# A nanobody at the cysteine-bearing site of a prolyl isomerase

The only cysteine in the target, a eukaryotic peptidyl-prolyl cis-trans isomerase, lay in a loop at the site considered here. The site also held histidines on strands, lysines on helices, and loops bearing methionine, valine and phenylalanine. The binder was a nanobody, and each new design was made from the best one so far, the incumbent, and compared with it. None was ever made or assayed, so all structures and outcomes are computed.

Target sequence: MFGPTATASHVLVKDRARAEALKAEIEADVAGGAPLRAKFARVAEQHSTCPSAKKGGELGAFKPGQMVKEFDAVVFSGEIGAVLGPVDTQFGSHLILVTDREEAKK

Starting nanobody: EVQLQASGGGLVQPGGSLRLSCAASGISFRINVMSWYRQAPGKQREVVATIFDDGSTNYQDSVEGRFTISRDMAKNTVYLQMNSLKPEDTAVYFCNAIILRDGFRQYWGQGTQVTVSS

Modelled complex:
């Protein structure tokens, strides 16, 4: 109806090397048959330093501009259902999972 | 709803000083980062100064030594003391807040105009 929205989860860790290791772990387990959303959520609960870790990394729905620029750019252009990142911000390195995205109506 | 209210802009002569304030209201969680941005006509919005919840600060090179960011945690207010102002500091200044516990959201205040002119 109105402008675009996205729903995403993230894992925030101290540095990029840790984010890369976690991304590889998630991708390997998913390749072996693990459900992506469940695996991503468990990794967030176990490793993320953001308070959203308690909710499996869920950030809810948001519109462009509601997140920091680096994060926002990835969420609105990235592939749904893929582990995106690592993305570096002033808080550390993020892995991002876009679970839904609604485009603006023409 | 979180709202940021910026004030303190105005017209000042080169070499003068201004102090910007930005008060946050509707806060349910601690603000983790507060920043001032500016946007001059025809230019992209750029960060000028940032203060983190541990008190550390970061400044754009062109303002370091002239501008000071500070905050009052009890009032949820951030300040930008601008000294030795130059014509190139002319811009609309915006405050920004980031709250991790509010779903990693950022919030913007309305701009306040700073004009440095003879």
């Amino acid at each position: 109806m109105f402008g675009p929205t996205a729903t995403a989860s993230h894992v925030l860790v101290k540095d990029r090397a840790r984010a890369e290791a976690l991304k590889a772990e998630i991708e390997a387990d998913v390749a072996g048959g693990a459900p992506l959303r469940a695996k991503f959520a468990r990794v967030a609960e176990q490793h993320s330093t953001c308070p959203s870790a308690k909710k499996g990394g869920e950030l809810g729905a948001f519109k462009p501009g509601q997140m920091v620029k680096e994060f926002d750019a990835v969420v609105f252009s990235g592939e749904i259902g893929a582990v995106l990142g690592p993305v570096d911000t002033q808080f550390g390195s993020h892995l991002i999972l876009v679970t839904d995205r609604e485009e603006a109506k023409k | 709803e979180v709202q940021l209210q910026a004030s303190g802009g105005g017209l000042v002569q080169p070499g003068g000083s201004l102090r910007l304030s930005c008060a946050a209201s509707g806060i349910s969680f601690r603000i983790n980062v507060m920043s001032w941005y500016r946007q001059a006509p025809g230019k992209q919005r750029e960060v000028v100064a940032t203060i983190f919840d541990d008190g550390s600060t970061n400044y754009q090179d062109s303002v370091e030594g002239r501008f000071t960011i500070s905050r009052d945690m009890a009032k949820n207010t951030v300040y930008l003391q601008m000294n030795s102002l130059k014509p190139e500091d002319t811009a609309v200044y915006f405050c920004n807040a980031i709250i991790l516990r509010d779903g990693f959201r950022q919030y913007w205040g309305q701009g306040t105009q700073v004009t440095v002119s003879s």

Residues are numbered sequentially along each chain, not by an antibody scheme. The starting nanobody could not be placed on the target with confidence.

## The binder's CDR loops

T50H, in CDR2, gave a poorer predicted binder. Neither the small threonine nor the bulkier histidine yielded a reliable complex, so there were no contacts to explain the difference.

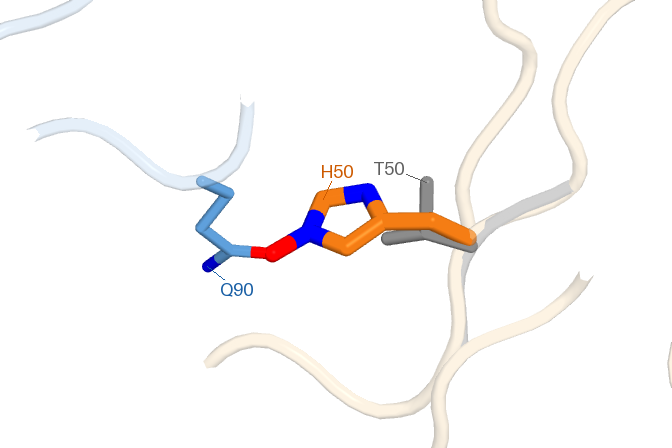
T50H near target Gln90, with the old binder laid onto the new pose; in the close-ups the old side chain is gray, the new one orange and the target's residues blue. Each close-up shows one of several predicted models, with close polar atoms joined by dashes; only those that persist from model to model count as bonds in the text.

With I98F + L100I + F104N, all in CDR3, predicted affinity fell. An aromatic ring was added at position 98 and another removed at 104, but the nanobody's placement stayed uncertain.

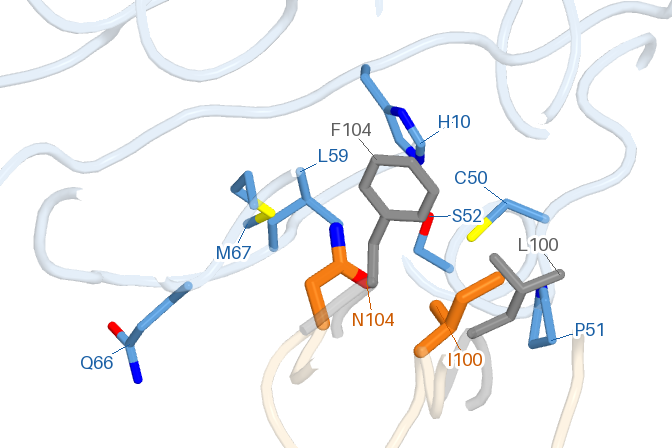
F104N and L100I, with target His10, Cys50, Pro51 and Met67.

V33T + L100M + D102E also reduced predicted binding. These fairly conservative replacements in CDR1 and CDR3 produced no dependable pose, and their effects could not be separated.

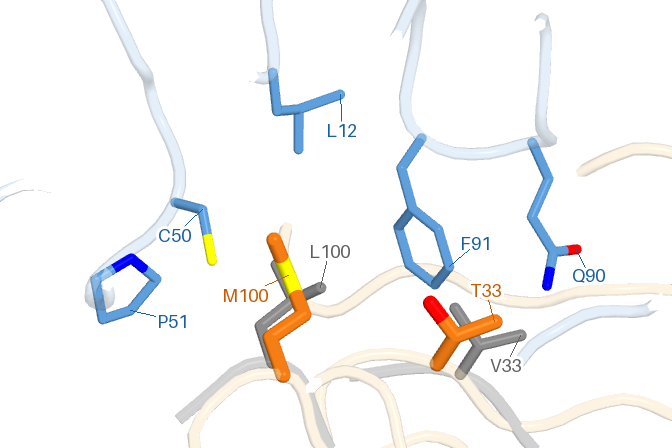
L100M and V33T, with target Leu12, Cys50, Gln90 and Phe91.

F104D alone made predicted binding weaker. It exchanged a large hydrophobic ring for a short carboxylate, though without a credible complex the cause remained unknown.

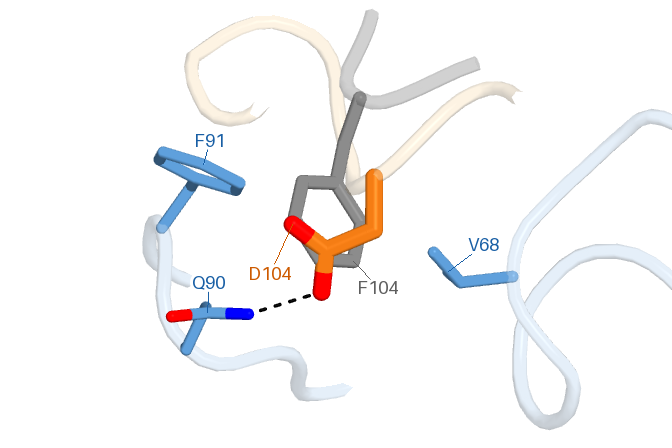
F104D with target Val68, Gln90 and Phe91, the old binder laid onto the new pose.

For L100I + F104V + R105K, predicted affinity decreased. Hydrophobic residues stayed hydrophobic and the positive charge was kept, yet the pose was still unresolved. The starting nanobody remained the incumbent.

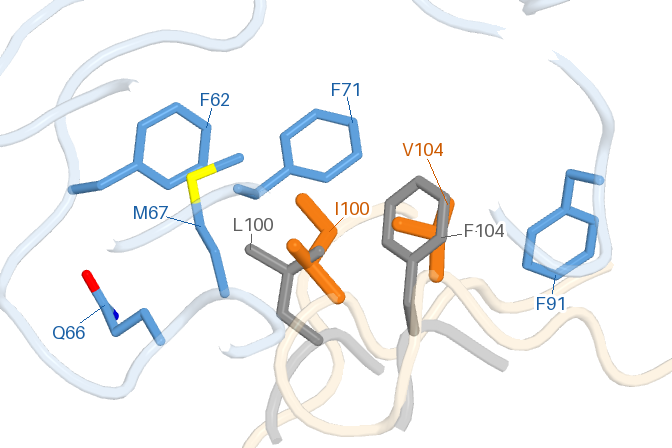
F104V and L100I with target Phe62, Met67, Phe71 and Phe91, the old binder laid onto the new pose.

## The target's pocket at Met67 and Phe71

V33M + R101E + F104P gave a far better predicted binder and became the incumbent. A well-defined complex now appeared. The binder's Pro104 nestled against target Met67, Val68, Phe71, Phe91 and His94, and made a main-chain hydrogen bond with Val68. Binder Met33 rested on target Gln90, while binder Glu101 only grazed target Cys50, Pro51 and Ser52.

Proline is compact, nonpolar and restricts the backbone, so it plausibly both filled this pocket and steadied CDR3. That would suit an enzyme whose substrates contain proline. Still, the three replacements arrived together, and the gain could not be assigned to one.

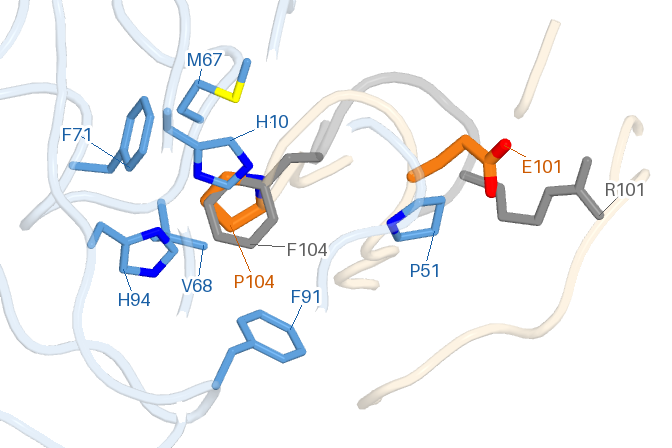
F104P and R101E, with target Pro51, Met67, Val68, Phe71, Phe91 and His94.

With L100N + P104L + R105V, predicted affinity fell sharply, and the complex was no longer well defined. In the incumbent, Leu100 had covered target Leu12, Cys50, Pro51 and Phe91, and Arg105 had lain along target Met67 and hydrogen-bonded to the backbone of Leu59. The design disturbed both of these along with the proline, so any of the three changes could have mattered.

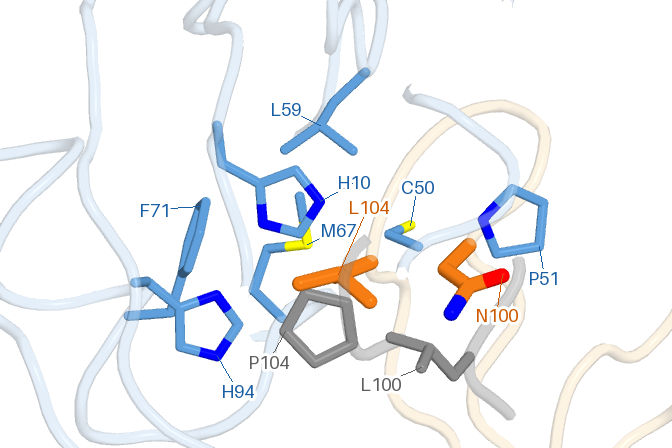
P104L and L100N, with target Cys50, Pro51, Met67, Phe71 and His94.

## The target's Lys55 and the binder's CDR3 tip

D102N improved predicted binding and was carried forward. The binder's Asp102 had formed a salt bridge with target Lys55, and the neutral asparagine made a hydrogen bond to the same lysine. Elsewhere, binder Met33 gained target Phe91 and binder Glu101 settled on target Pro51. Binder Asn32 drew back from Phe91, and Leu100 from target Leu12 and Cys50.

Giving up a salt bridge need not be costly, because a carboxylate pays heavily for shedding water. The amide may have kept a useful polar contact at a lower price, though the neighbouring shifts could also have contributed.

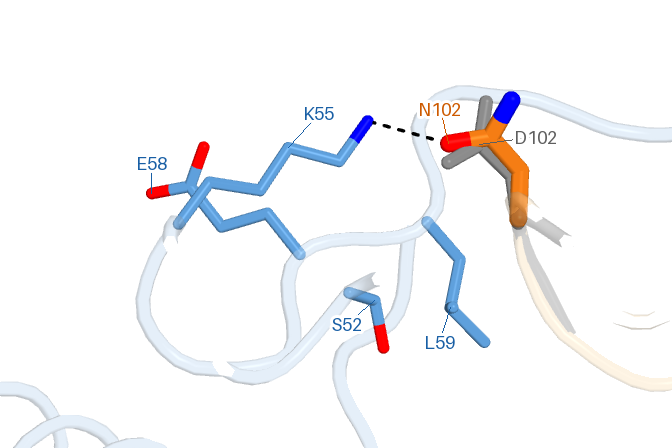
D102N with target Ser52, Lys55, Glu58 and Leu59.

L100I + P104E + R105W made predicted binding much weaker, and left no trustworthy pose. The incumbent had Leu100 on target Phe91, Pro104 in the pocket, and Arg105 bonded to the backbone of target Leu59 and Ala61. A carboxylate in place of the enclosed proline was a likely liability, but the bulky tryptophan and the branched isoleucine could not be cleared.

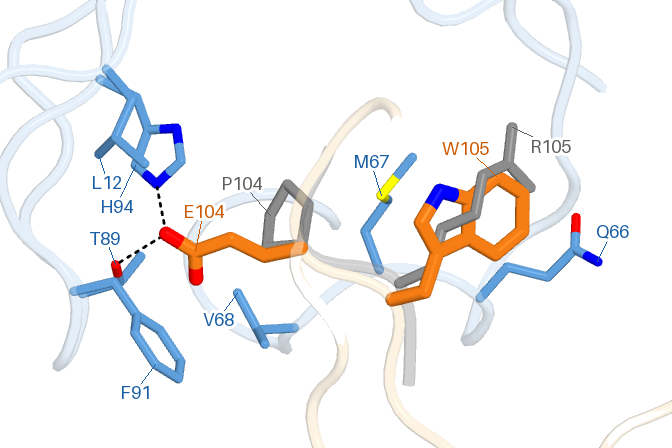
P104E and R105W, with target Gln66, Met67, Val68, Phe91 and His94.

I98R + L100H + G103D produced a far poorer predicted binder, again of uncertain placement. Binder Ile98 had lain against target Val68 and Phe91, with Leu100 also on Phe91, and both became polar. Binder Gly103 had skimmed target His10, Cys50, Leu59 and Met67, where a side chain may have had little room. Either the lost nonpolar cover or crowding could account for the result.

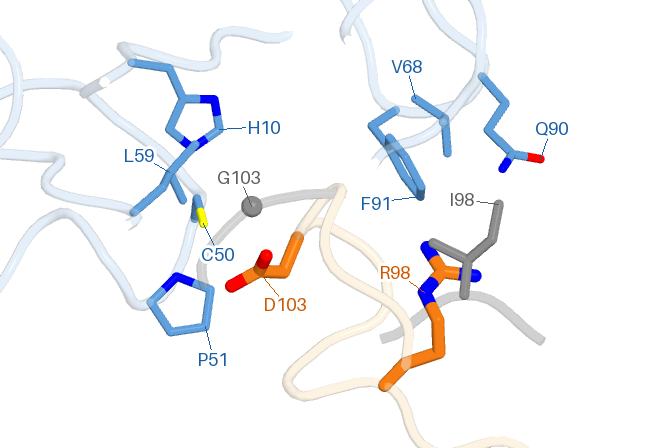
G103D and I98R, with target His10, Cys50, Leu59, Val68 and Phe91.

After N102T, predicted affinity decreased. The hydrogen bond to target Lys55 disappeared, and the threonine merely brushed target Leu59 and Met67. Its hydroxyl sits closer to the backbone than an asparagine's amide and probably could not reach the lysine.

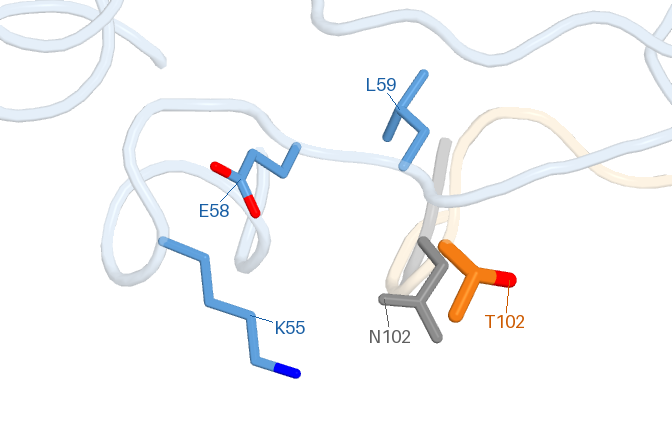
N102T with target Lys55, Glu58 and Leu59.

## The target's loops at Gln66 and Phe91

F52N + G103L + R105Y greatly reduced predicted binding, and the model no longer settled on a pose. The binder's Phe52, in CDR2, had touched target Gln90 only lightly. The larger disturbance may therefore have been in CDR3, where leucine added bulk at the glycine and tyrosine displaced the arginine lying on target Met67.

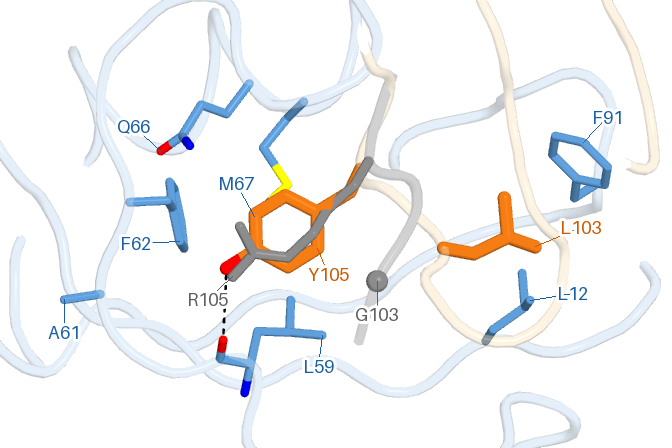
R105Y and G103L, with target Leu59, Ala61, Gln66 and Met67.

For L100T + E101M + Q106I, predicted affinity fell a long way, with no reliable complex to inspect. Binder Gln106 had hydrogen-bonded to the backbone of target Gly65 and Met67, paired main chain to main chain with Gln66, and rested on Met67 and Val68. Isoleucine has no amide for such side-chain bonds. However, the binder residues touching target Phe91 and Pro51 changed too, so the glutamine's share was unknown.

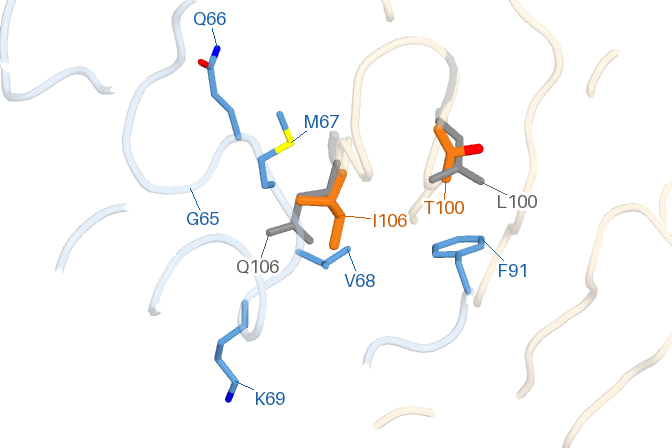
Q106I and L100T, with target Gly65, Gln66, Met67, Val68 and Phe91.

N32F + M33H + F52L, in CDR1 and CDR2, was a poorer predicted binder. The new His33 hydrogen-bonded to target Gln90 but gave up the methionine's contact with Phe91. Binder Phe32 and Leu52 made no lasting contact, where their predecessors had at least grazed the target. Binder Leu100 spread onto target Leu12, Cys50 and Pro51, while Glu101 left Pro51. These gains apparently did not offset the thinner cover on Phe91.

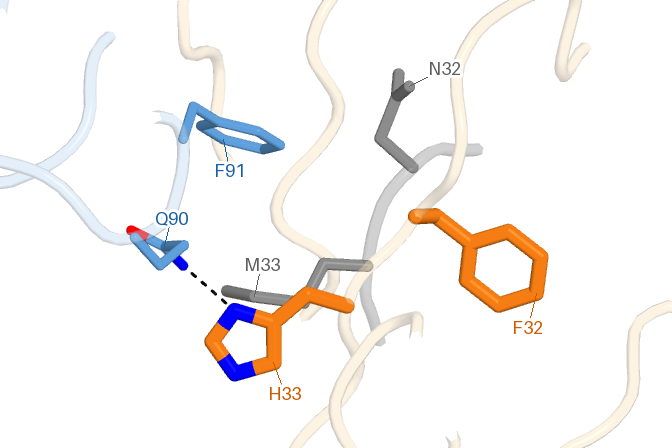
M33H and N32F, with target Gln90 and Phe91.

With F52N + L100Y + G103L, predicted binding was far weaker. Binder Leu103 did press on target Cys50, Asn102 reached target Leu12 and the backbone of Thr49, and Pro104 met target His10. But binder Tyr100 scarcely reached Phe91, Asn52 had no stable partner, Met33 lost target Gln90 and Phe91, and Ile98 lost target Val68. The added bulk seemed to have shifted the nanobody off its hydrophobic footing.

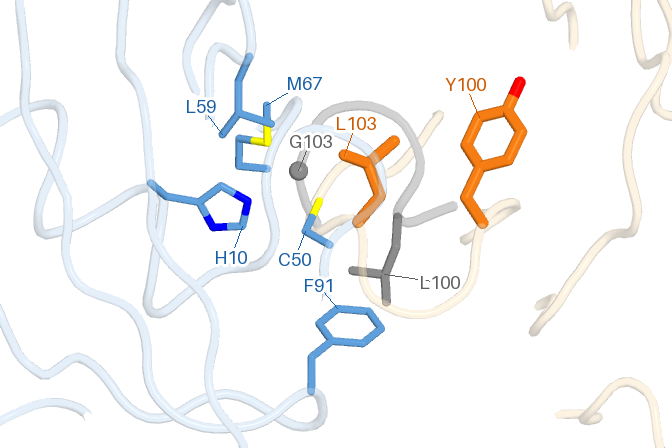
G103L and L100Y, with target His10, Cys50, Met67 and Phe91.

## The target's rim from Lys55 to Ala61

N102F reduced predicted binding. The ring could not accept a hydrogen bond from target Lys55 as the amide had, and it only skimmed that lysine, Leu59 and Met67. Binder Asn32 regained target Phe91 and Glu101 lost Pro51. Taken with the threonine and aspartate, this suggested that position 102 preferred a neutral polar group able to reach the lysine.

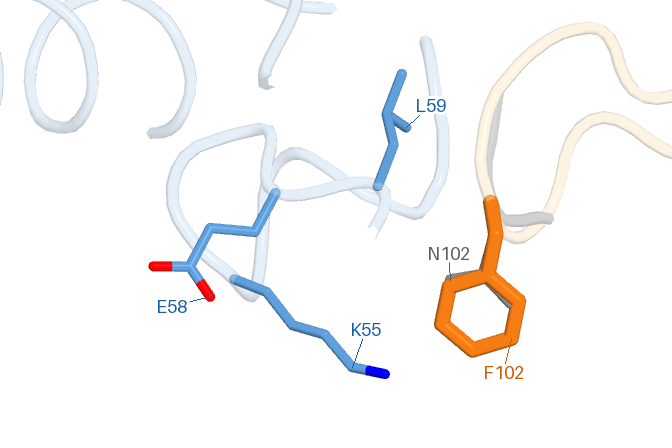
N102F with target Lys55, Glu58 and Leu59.

R105K left predicted binding essentially unchanged, and the incumbent kept its arginine. Lysine still lay against target Met67 but dropped the hydrogen bonds to the backbone of Leu59 and Ala61. Those bonds therefore seemed dispensable, and the long aliphatic stem or positive charge common to both residues may have counted for more.

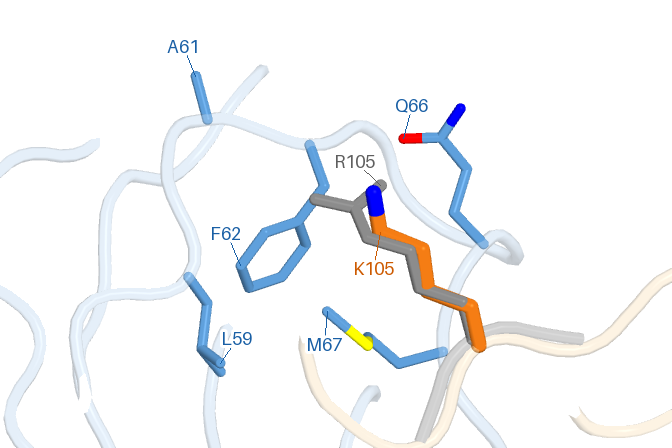
R105K with target Leu59, Ala61, Phe62 and Met67.

## The target's surface from Leu12 to His94

With M33S + I98V + L100M, predicted affinity rose, and this design became the incumbent. Binder Met100 kept the leucine's contact with target Phe91 and extended to Leu12 and Cys50. The smaller Val98 still met target Val68 and Phe91. Binder Ser33 stayed on Phe91 while releasing Gln90, and binder Phe52 now joined it on Phe91.

Trimming two side chains may have let the nanobody sit closer while the flexible methionine adapted to the surface. No replacement was isolated, however, and L100M had also been part of a poorer predicted binder before there was a defined pose.

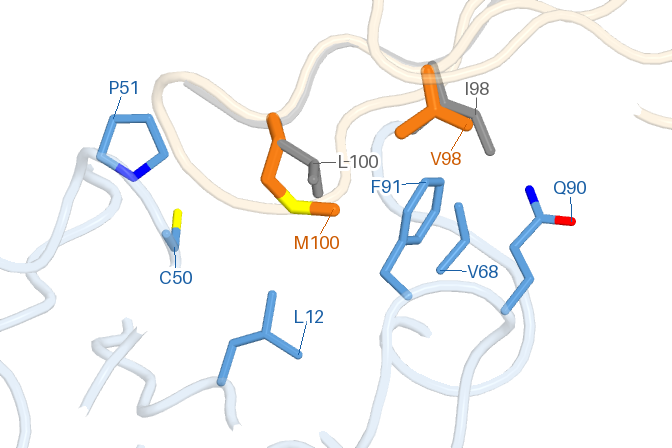
L100M and I98V, with target Leu12, Cys50, Val68 and Phe91.

F52L + V98I + P104E decreased predicted affinity steeply. Binder Glu104 kept the main-chain bond to target Val68, added hydrogen bonds to Thr89 and His94 and touched Phe91, but abandoned Met67 and Phe71. Binder Leu52 lost Phe91 and only grazed Gln90, while Ile98 kept the valine's partners. Binder Asn102 moved from target Lys55 to Leu59, and Asn32 gained Phe91. The new hydrogen bonds probably could not repay burying a charge and losing the proline's fit, though the loss of the binder's Phe52 may have added to the cost.

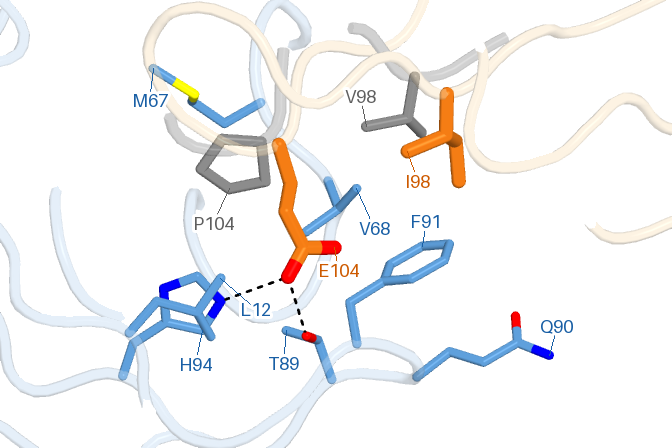
P104E and V98I, with target Met67, Val68, Thr89, Phe91 and His94.

## The complex as a whole

The best design carried V33S + I98V + L100M + R101E + D102N + F104P relative to the start. It was a far better predicted binder, with a confidently modelled interface.

Its sequence: EVQLQASGGGLVQPGGSLRLSCAASGISFRINSMSWYRQAPGKQREVVATIFDDGSTNYQDSVEGRFTISRDMAKNTVYLQMNSLKPEDTAVYFCNAVIMENGPRQYWGQGTQVTVSS

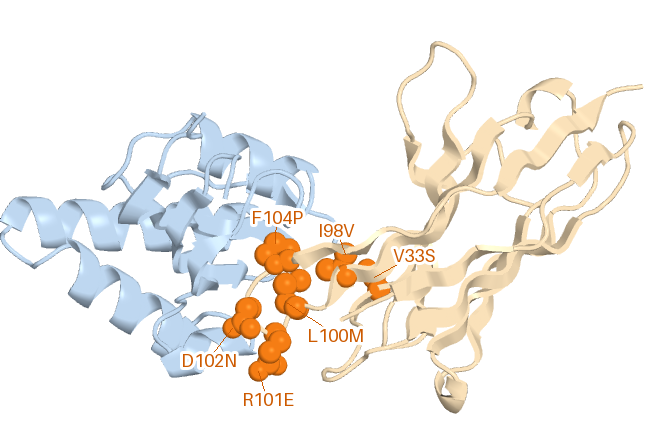
The whole final complex, with the target pale blue, the binder pale orange and side chains that differ from the start as orange spheres.

The predictions favored an interface carried mainly by CDR3. Proline at binder position 104 suited the pocket formed by target Met67, Val68, Phe71 and His94. Target Phe91 was best covered by the binder's small Ser33, aromatic Phe52 and aliphatic Val98 and Met100, the last also reaching target Leu12 and Cys50. Around this core, the favored arrangement had binder Glu101 on target Pro51, a neutral amide at 102 for Lys55, glycine at 103, arginine or lysine at 105 along Met67, and glutamine at 106 against the target backbone from Gly65 to Met67.

The predictions disfavored aspartate, threonine or phenylalanine in place of the binder's Asn102. On less direct evidence, from combined replacements, they also argued against a charge at 104, a side chain at 103, polar or aromatic residues at 98 and 100, and the loss of the ring at 52. Extra hydrogen bonds did not compensate in designs that gave up nonpolar contact with the target's pocket or its Phe91.